# Designing an antibody Fv against ribosomal protein bS16

The target is small ribosomal subunit protein bS16 from Roseiflexus castenholzii: MVTIRLRRTGKTKKPSYRLVVADSRAPRDGRFIEIVGHYNPVRQPKELNVKADRVRYWLGVGAQPSETVVRLLKQVGVLDADGKPAPVTPIEG

The starting Fv, numbered sequentially along each chain: VH: QVQLQESGPGLVKPSQTLSLTCSFSGFSLSTSGIAVGWIRQPSGKGLEWLAHIDYNDKKHYNPSLKSRLTISKDTSKNQVSLKITSVTAADTAVYFCARFTTRTDSFDSWGQGTLVTVSS VL: DIQMTQSTSSLSASVGDRVTITCRASQSVSVSLNWYQQKPGKAVKLLIYWADFLESGVPSRFSGSGSGTDYTLTISSLQQEDFATYFCQQHKKYPYTFGQGTKLEIK

Predicted structure:
Amino acid sequence: MVTIRLRRTGKTKKPSYRLVVADSRAPRDGRFIEIVGHYNPVRQPKELNVKADRVRYWLGVGAQPSETVVRLLKQVGVLDADGKPAPVTPIEG
Amino acid sequence: QVQLQESGPGLVKPSQTLSLTCSFSGFSLSTSGIAVGWIRQPSGKGLEWLAHIDYNDKKHYNPSLKSRLTISKDTSKNQVSLKITSVTAADTAVYFCARFTTRTDSFDSWGQGTLVTVSS
Amino acid sequence: DIQMTQSTSSLSASVGDRVTITCRASQSVSVSLNWYQQKPGKAVKLLIYWADFLESGVPSRFSGSGSGTDYTLTISSLQQEDFATYFCQQHKKYPYTFGQGTKLEIK
């Protein structure tokens, strides 16, 4: 089973995370398959950058997002309010 | 086992079109998240990203050269081509092709580069 | 465009030294930053991706760190084969841009 989860990269008082696709049978902080974004909850403004096309690909092939990732994907519109894949137009930068 | 090799004319006259071909092996450009692109380096200078083309045929160009660049691929031949029109001496550089992967968002394999000189 | 600046263009060091190379972005690149090694006549080699992930086959003496606008590459114990030019590169926004490079020379 493939999951989408947070991998911590920051220090204890300044957490920063990558969103990663990983095999659920692998150790949680071990190998990963793909980096699909990053999340910095302490920066002002808060940084949440998601590679929406890559996340949609992985969701489409059955990847299961963690509970925290589900909340983040709702914030960017990749998942709808019920936590299901939403059809979204790519956001132009 | 991943290998990329650039092929080009060596010498091009000003105002002509520079044509470059990247031939690669050990991967397919049909694989999700894969792209092949071009980076150049003028003598004694830094690296400049030019363009890349991905598995979905989506093309990205450096805006500073966009009007002169055309990138294309032939997936069945494992080739990617770049054309640069209206060349000048400023286009003299070593040209590299490289594989880009969305798995790491990096150019994880590069060719050895080919020198192109623009001179009359 | 995001400008990448490597403030040191050349750096002299001896085998066994700890070396740090810095890279600053003109705006936050949010850890979307890679490090590459270039030796004359050779293909460019990826060392570090997403600021601090070590590419497969790269010696563990290489490490990366940083966030926001400020990033570093560290070589913990310099080896003879590490004398090369090192480039940072951002992948936050197109066009992808490189630092001008830091050449590491034998002292």
């Amino acid at each position: 089973m493939v999951t989408i989860r947070l991998r911590r990269t920051g220090k204890t008082k300044k957490p920063s995370y990558r969103l990663v696709v990983a095999d659920s049978r692998a150790p949680r902080d071990g190998r990963f398959i793909e980096i699909v974004g990053h999340y910095n909850p302490v920066r002002q403004p808060k940084e949440l950058n998601v590679k929406a096309d890559r996340v949609r690909y992985w969701l489409g092939v059955g990847a299961q997002p963690s509970e925290t990732v589900v909340r983040l994907l709702k914030q960017v519109g990749v998942l709808d309010a019920d936590g299901k894949p939403a059809p979204v137009t790519p956001i132009e930068g | 086992q991943v290998q990329l090799q650039e092929s080009g004319p060596g010498l091009v006259k000003p105002s002509q079109t520079l044509s470059l071909t990247c031939s690669f092996s050990g991967f397919s450009l049909s694989t999700s998240g894969i792209a092949v692109g071009w980076i150049r380096q003028p003598s004694g200078k830094g690296l400049e990203w030019l363009a890349h083309i991905d598995y979905n045929d989506k093309k990205h160009y450096n805006p500073s050269l966009k009007s002169r660049l055309t990138i294309s691929k032939d997936t069945s031949k494992n080739q990617v081509s770049l054309k640069i029109t209206s060349v000048t001496a400023a286009d003299t550089a070593v040209y590299f092709c490289a594989r880009f992967t969305t798995r790491t968002d990096s150019f994880d394999s590069w060719g050895q580069g080919t020198l192109v000189t623009v001179s009359s | 465009d995001i400008q990448m600046t490597q403030s040191t263009s050349s750096l002299s060091a001896s085998v066994g030294d700890r070396v740090t190379i810095t890279c600053r972005a003109s705006q936050s690149v949010s850890v979307s930053l890679n490090w590459y090694q270039q030796k004359p006549g050779k293909a460019v080699k990826l060392l570090i991706y997403w600021a601090d992930f070590l590419e497969s086959g790269v010696p563990s003496r290489f490490s990366g760190s940083g966030s926001g606008t400020d990033y570093t590459l560290t070589i913990s114990s310099l080896q003879q084969e590490d004398f090369a030019t090192y480039f940072c590169q951002q992948h936050k926004k197109y066009p992808y841009t490189f630092g001008q490079g830091t050449k590491l020379e034998i002292k």

All structures and binding outcomes here are computer predictions, not measurements.

## The VL loops and the edge of VH

What does VL F53E/K92Y do, given that Phe53 rests against target Arg7, Arg18, Phe32 and Ile35, while Lys92 grazes target Asn49?

Prediction: Computed binding goes up sharply, and this mutant becomes the working design. VL Glu53 forms salt bridges with target Arg7 and Arg18, while VL Tyr92 only grazes target Asn49. Charge pairing is the likely reason, though neither replacement is tested alone.

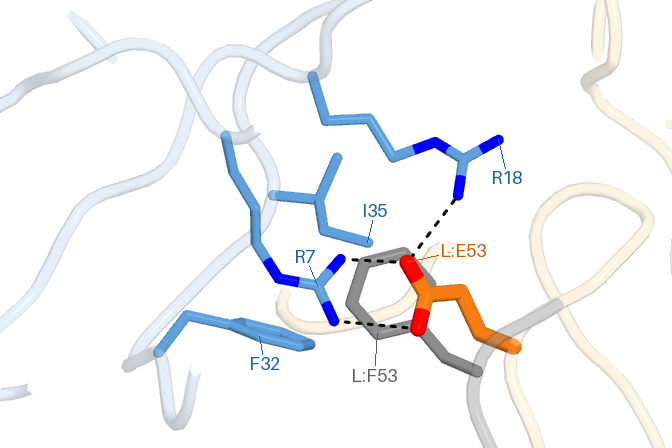
VL F53E with target Arg7, Arg18, Phe32 and Ile35 (old side chain gray, new orange, target blue). These views use one predicted model apiece and draw its polar contacts as dashes; the description keeps to bonds found in a majority of the models.

VL Val31 leans on target His38. How does V31S fare?

Prediction: Predicted binding is reduced. Serine only brushes target Arg18 and His38, so it is probably too small to replace valine's packing.

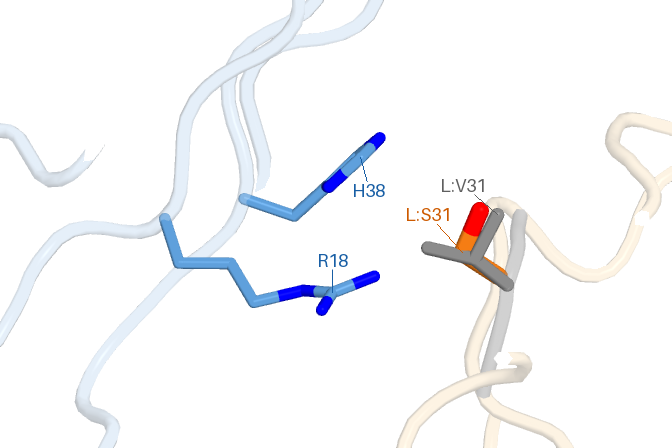
VL V31S with target Arg18 and His38.

Neither VH His60 nor VL Ser32 consistently contacts the target. What follows from VH H60R with VL S32G?

Prediction: The calculation slightly disfavors the pair. VH Arg60 skims target Glu92 and Gly93, and VL Trp50 loses its packing against target His38. Glycine may loosen CDR-L1.

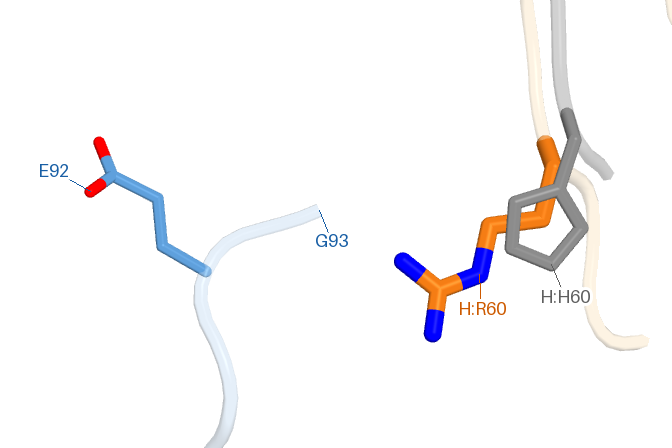
VH H60R with target Glu92 and Gly93.

What if VH H60R instead accompanies VL V29I, at another position without steady contact?

Prediction: Predicted binding is essentially unchanged, and the working design stays. Neither new residue engages the target. This hints that glycine caused the previous dip.

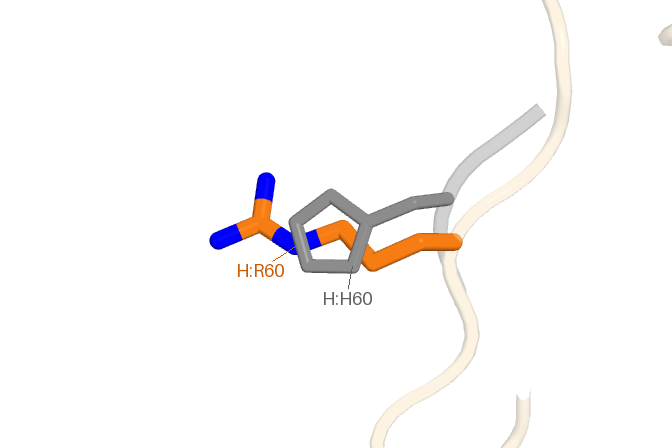
VH H60R, with no target residue near enough to draw.

## CDR-H3 and CDR-L2

VH Arg103 lies against target Phe32 and Ile33 and bonds backbone to backbone with target Ile35. What does R103W bring?

Prediction: It is predicted to be severely damaging. Tryptophan contacts target Glu34, but the backbone hydrogen bond disappears, and VL Tyr49 loses target Phe32 and Ile35. The bulky ring probably displaces the loop.

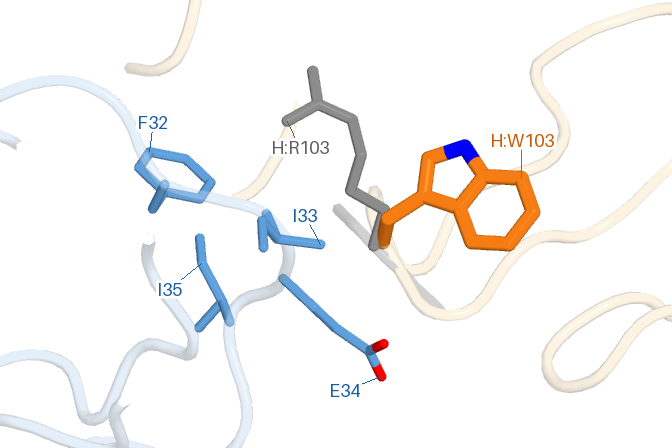
VH R103W with target Phe32, Ile33, Glu34 and Ile35.

VL Trp50 covers target Arg18, Ile35 and His38 and has a backbone hydrogen bond with that arginine. What about VL V31Y/W50N with VH R103H, which also alters the contacts just described for VL Val31 and VH Arg103?

Prediction: Computed binding goes down steeply. The Fv cannot be placed reliably, so contacts cannot explain the loss.

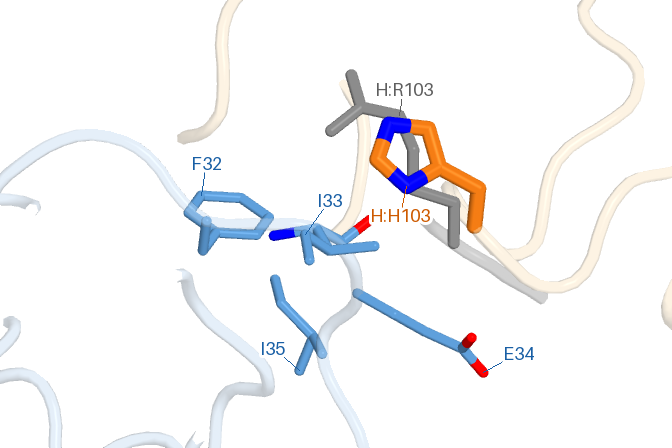
VH R103H with target Phe32, Ile33, Glu34 and Ile35.

VH Ser32 hydrogen-bonds to target Arg54 and touches target Tyr57. What happens when VH S32T joins VL W50R/E53W, replacing the tryptophan and glutamate beside target Arg18?

Prediction: The calculation strongly disfavors this mutant, and its binding mode is uncertain. Adding positive charge and removing an acid near target arginines plausibly contributes.

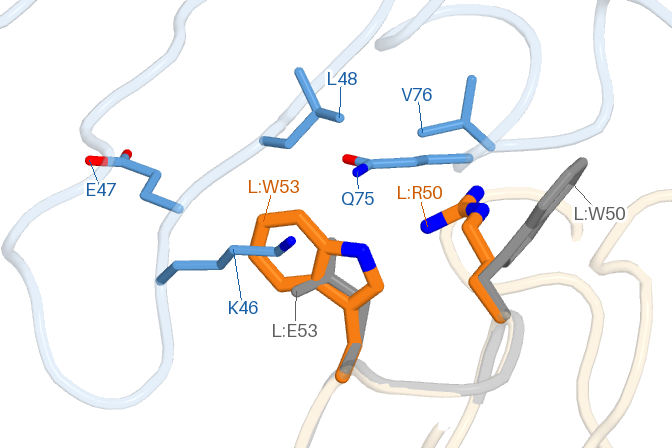
VL W50R/E53W, with the old binder laid onto the new pose, and target Lys46, Glu47, Leu48, Gln75 and Val76.

VH Thr101 has no steady partner, whereas VH Arg103 holds the target backbone and VL Glu53 pairs with target arginines. How does VH T101P/R103P with VL E53F fare?

Prediction: It is predicted to be very harmful, and no dependable pose emerges. Proline restricts the backbone and lacks an amide hydrogen, which could disrupt CDR-H3, but the lost acid may also matter.

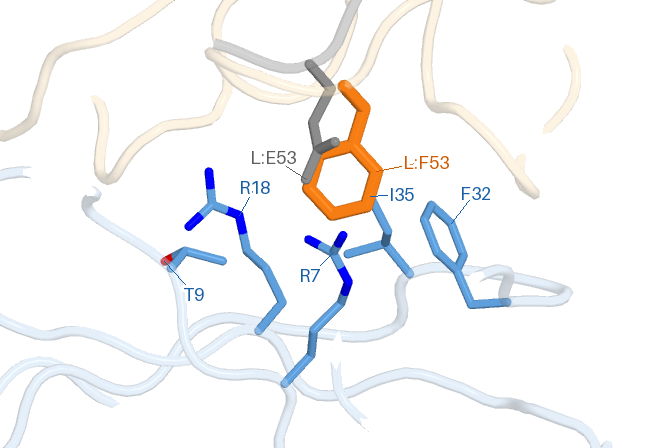
VL E53F with target Arg7, Thr9, Arg18, Phe32 and Ile35.

## Around target Asn49, Lys51 and Asp53

VH Gly33 grazes target Arg54, VH Asp105 forms a salt bridge with target Lys51, and VL Ser30 hydrogen-bonds to target Glu47 and Asn49. What comes of VH G33D/D105E with VL S30T?

Prediction: Predicted binding is improved, and all three replacements enter the working design. VL Thr30 packs against target Glu47 and Asn49 and adds a backbone hydrogen bond with the latter. VH Asp33 makes only glancing contact. VH Glu105 touches target Lys51 without the salt bridge and sits near the like-charged target Glu34, while VL Trp50 and His91 gain contacts with that lysine. A closer VL fit may explain the gain, but no single replacement can be credited.

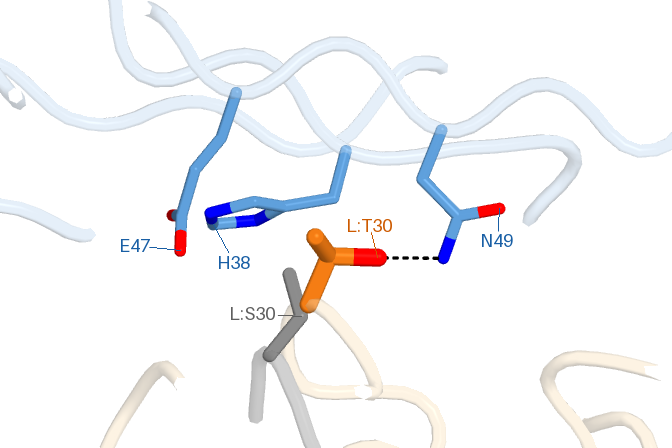
VL S30T with target His38, Glu47 and Asn49.

VH His60 still lacks a steady partner. What does H60R do alone?

Prediction: It is slightly favored by the calculation and is carried forward. Arginine just reaches target Asp53, suggesting a weak charge attraction not seen in the earlier pairings.

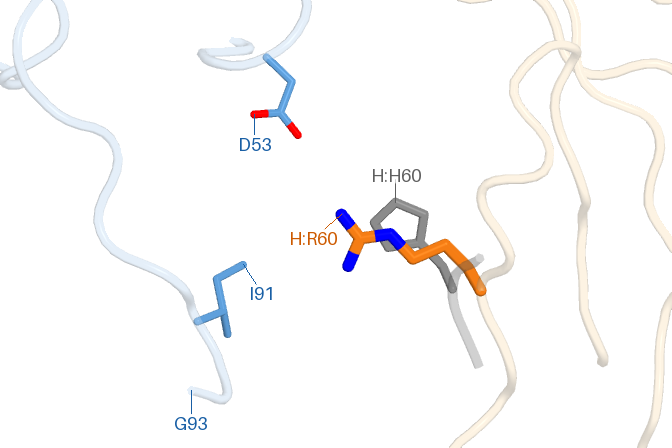
VH H60R with target Asp53, Ile91 and Gly93.

## The VL face near target His38

VL Val29 brushes target Asn49, and VL Val31 still leans on target His38. What is the effect of V29Q/V31Q?

Prediction: Computed binding goes down. VL Gln31 keeps the histidine contact, but VL Gln29 has no steady partner and VL Thr30 loses its backbone bond with target Asn49. The valines may help shape this loop.

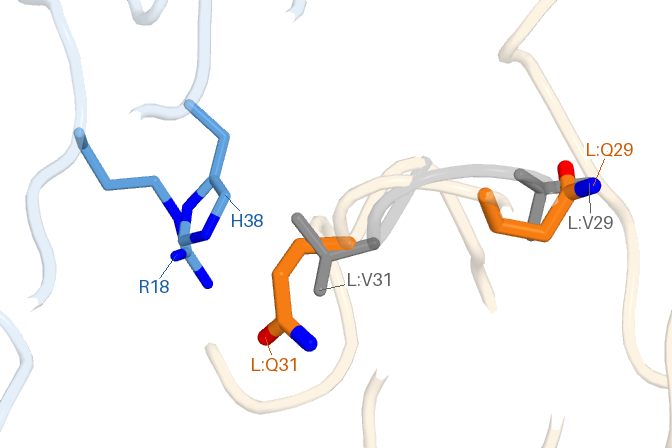
VL V29Q/V31Q with target Arg18 and His38.

VL Asp52 forms a salt bridge with target Arg18, and VL Tyr92 now rests on target Asn49. What if both change along with VL Val31, in V31Y/D52Q/Y92Q?

Prediction: The combination is predicted to be harmful. VL Tyr31 and Gln92 hydrogen-bond to target Glu47 and Asn49, respectively, but VL Gln52 cannot form a salt bridge, and VL Glu53 loses its bridge to target Arg7. The new bonds apparently do not repay the lost charge pairing.

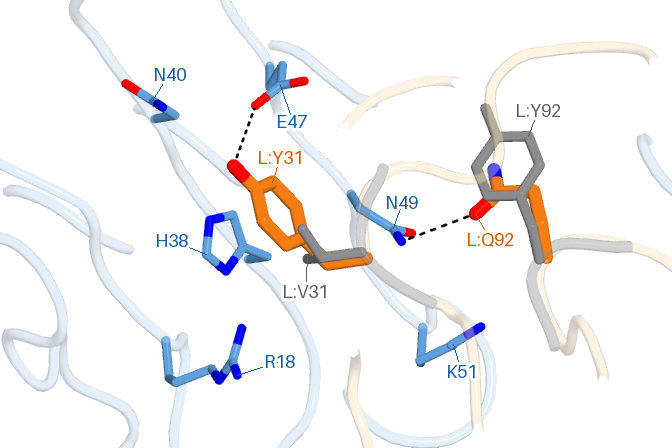
VL V31Y/Y92Q with target Arg18, His38, Asn40, Glu47, Asn49 and Lys51.

## Around target Glu34, Lys51 and Arg54

VH Asp33 lightly touches target Glu34 and Arg54. What does D33W change?

Prediction: It is predicted to be tolerated, without gain, and is not kept. Tryptophan touches the same residues just as lightly, suggesting that this side chain contributes little.

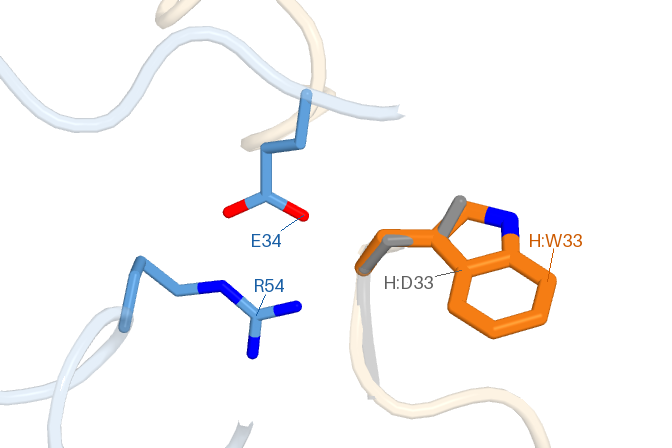
VH D33W with target Glu34 and Arg54.

VL His91 holds target Lys51 through hydrogen bonds, including a backbone bond. How does H91Q compare?

Prediction: Predicted binding is about unchanged, and histidine stays. Glutamine makes equivalent bonds, which probably explains the tie.

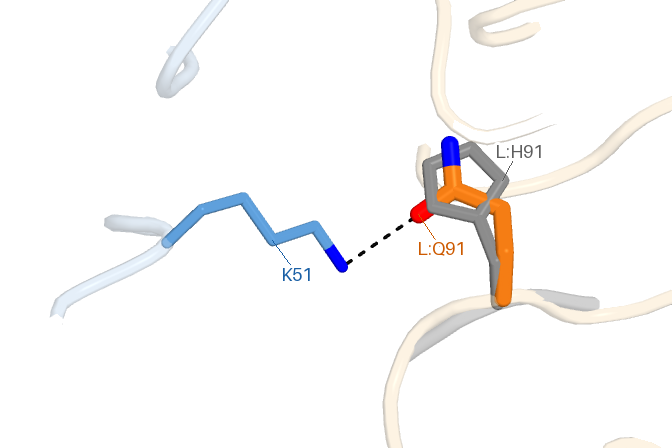
VL H91Q with target Lys51.

What about VH D33Y with VL T30S/E53F, replacing residues that respectively graze target Glu34 and Arg54, bond to target Asn49, and pair with target Arg7 and Arg18?

Prediction: Predicted binding is greatly reduced. VH Tyr33 only skims target Arg54, and VL Ser30 hydrogen-bonds to target His38 instead of Asn49. VL Phe53 lies against the arginines without balancing their charge. That is the likeliest cause, in keeping with the first mutant, though it is not isolated.

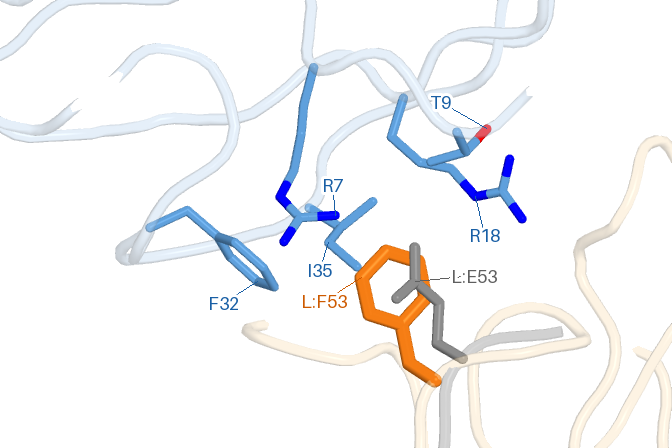
VL E53F with target Arg7, Thr9, Arg18, Phe32 and Ile35.

VH Glu105 rests against target Lys51, close to target Glu34. What does E105S do?

Prediction: It is predicted to be slightly advantageous and joins the working design. Serine scarcely reaches the lysine. Relief of repulsion between the acids may help, although VH D33W and VL H91Q also remove that close approach without a gain.

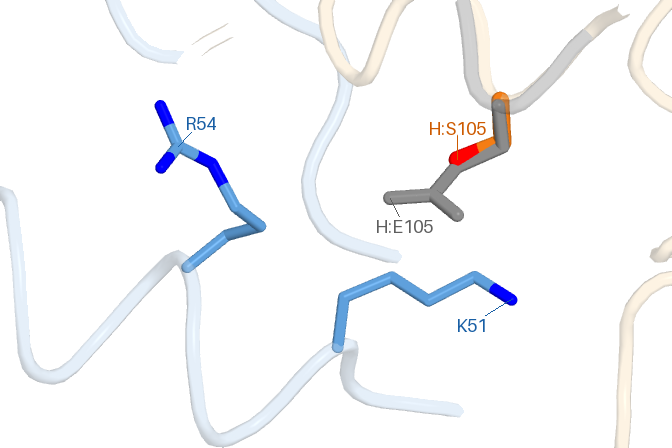
VH E105S with target Lys51 and Arg54.

## The whole interface

The best design carries VH G33D/H60R/D105S and VL S30T/F53E/K92Y relative to the start. Its predicted binding is greatly improved, and its interface is modelled with confidence.

Its sequence: VH: QVQLQESGPGLVKPSQTLSLTCSFSGFSLSTSDIAVGWIRQPSGKGLEWLAHIDYNDKKRYNPSLKSRLTISKDTSKNQVSLKITSVTAADTAVYFCARFTTRTSSFDSWGQGTLVTVSS VL: DIQMTQSTSSLSASVGDRVTITCRASQSVTVSLNWYQQKPGKAVKLLIYWADELESGVPSRFSGSGSGTDYTLTISSLQQEDFATYFCQQHYKYPYTFGQGTKLEIK

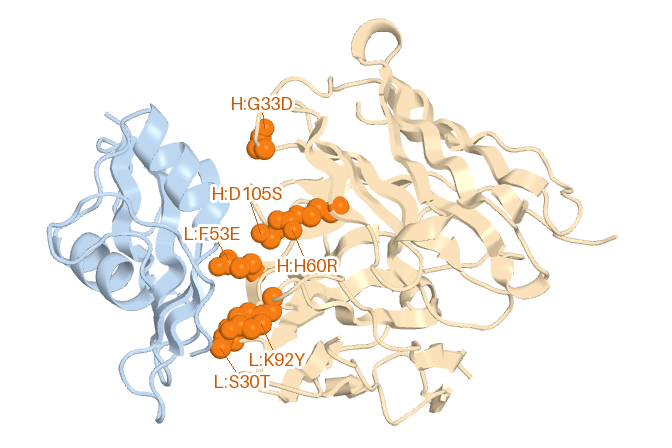
The final complex, with the target pale blue, the binder pale orange and side chains that differ from the start as orange spheres.

What does this target want from a binder? The predictions favor acids at VL 52 and 53, facing the target's Arg7 and Arg18 patch. Beside them, they favor keeping VL Trp50 across target Ile35, Gly37, His38 and Lys51, and valine at VL 31 against target His38. In VH, they favor Arg103, with its backbone bond to target Ile35.

Polar contacts complete the modelled site. VL Thr30 bonds to target Asn49, histidine or glutamine at VL 91 holds target Lys51, and VH Ser32 and Thr102 bond to target Arg54. Smaller predicted gains come from arginine at VH 60, which finally forms a salt bridge with target Asp53, and from serine rather than glutamate at VH 105.

The calculations disfavor tryptophan at VH 103 and serine at VL 31. They also disfavor mutants that remove the CDR-L2 acids or tryptophan, put prolines in CDR-H3, or swap the CDR-L1 valines for glutamines, although those lessons rest on combined replacements.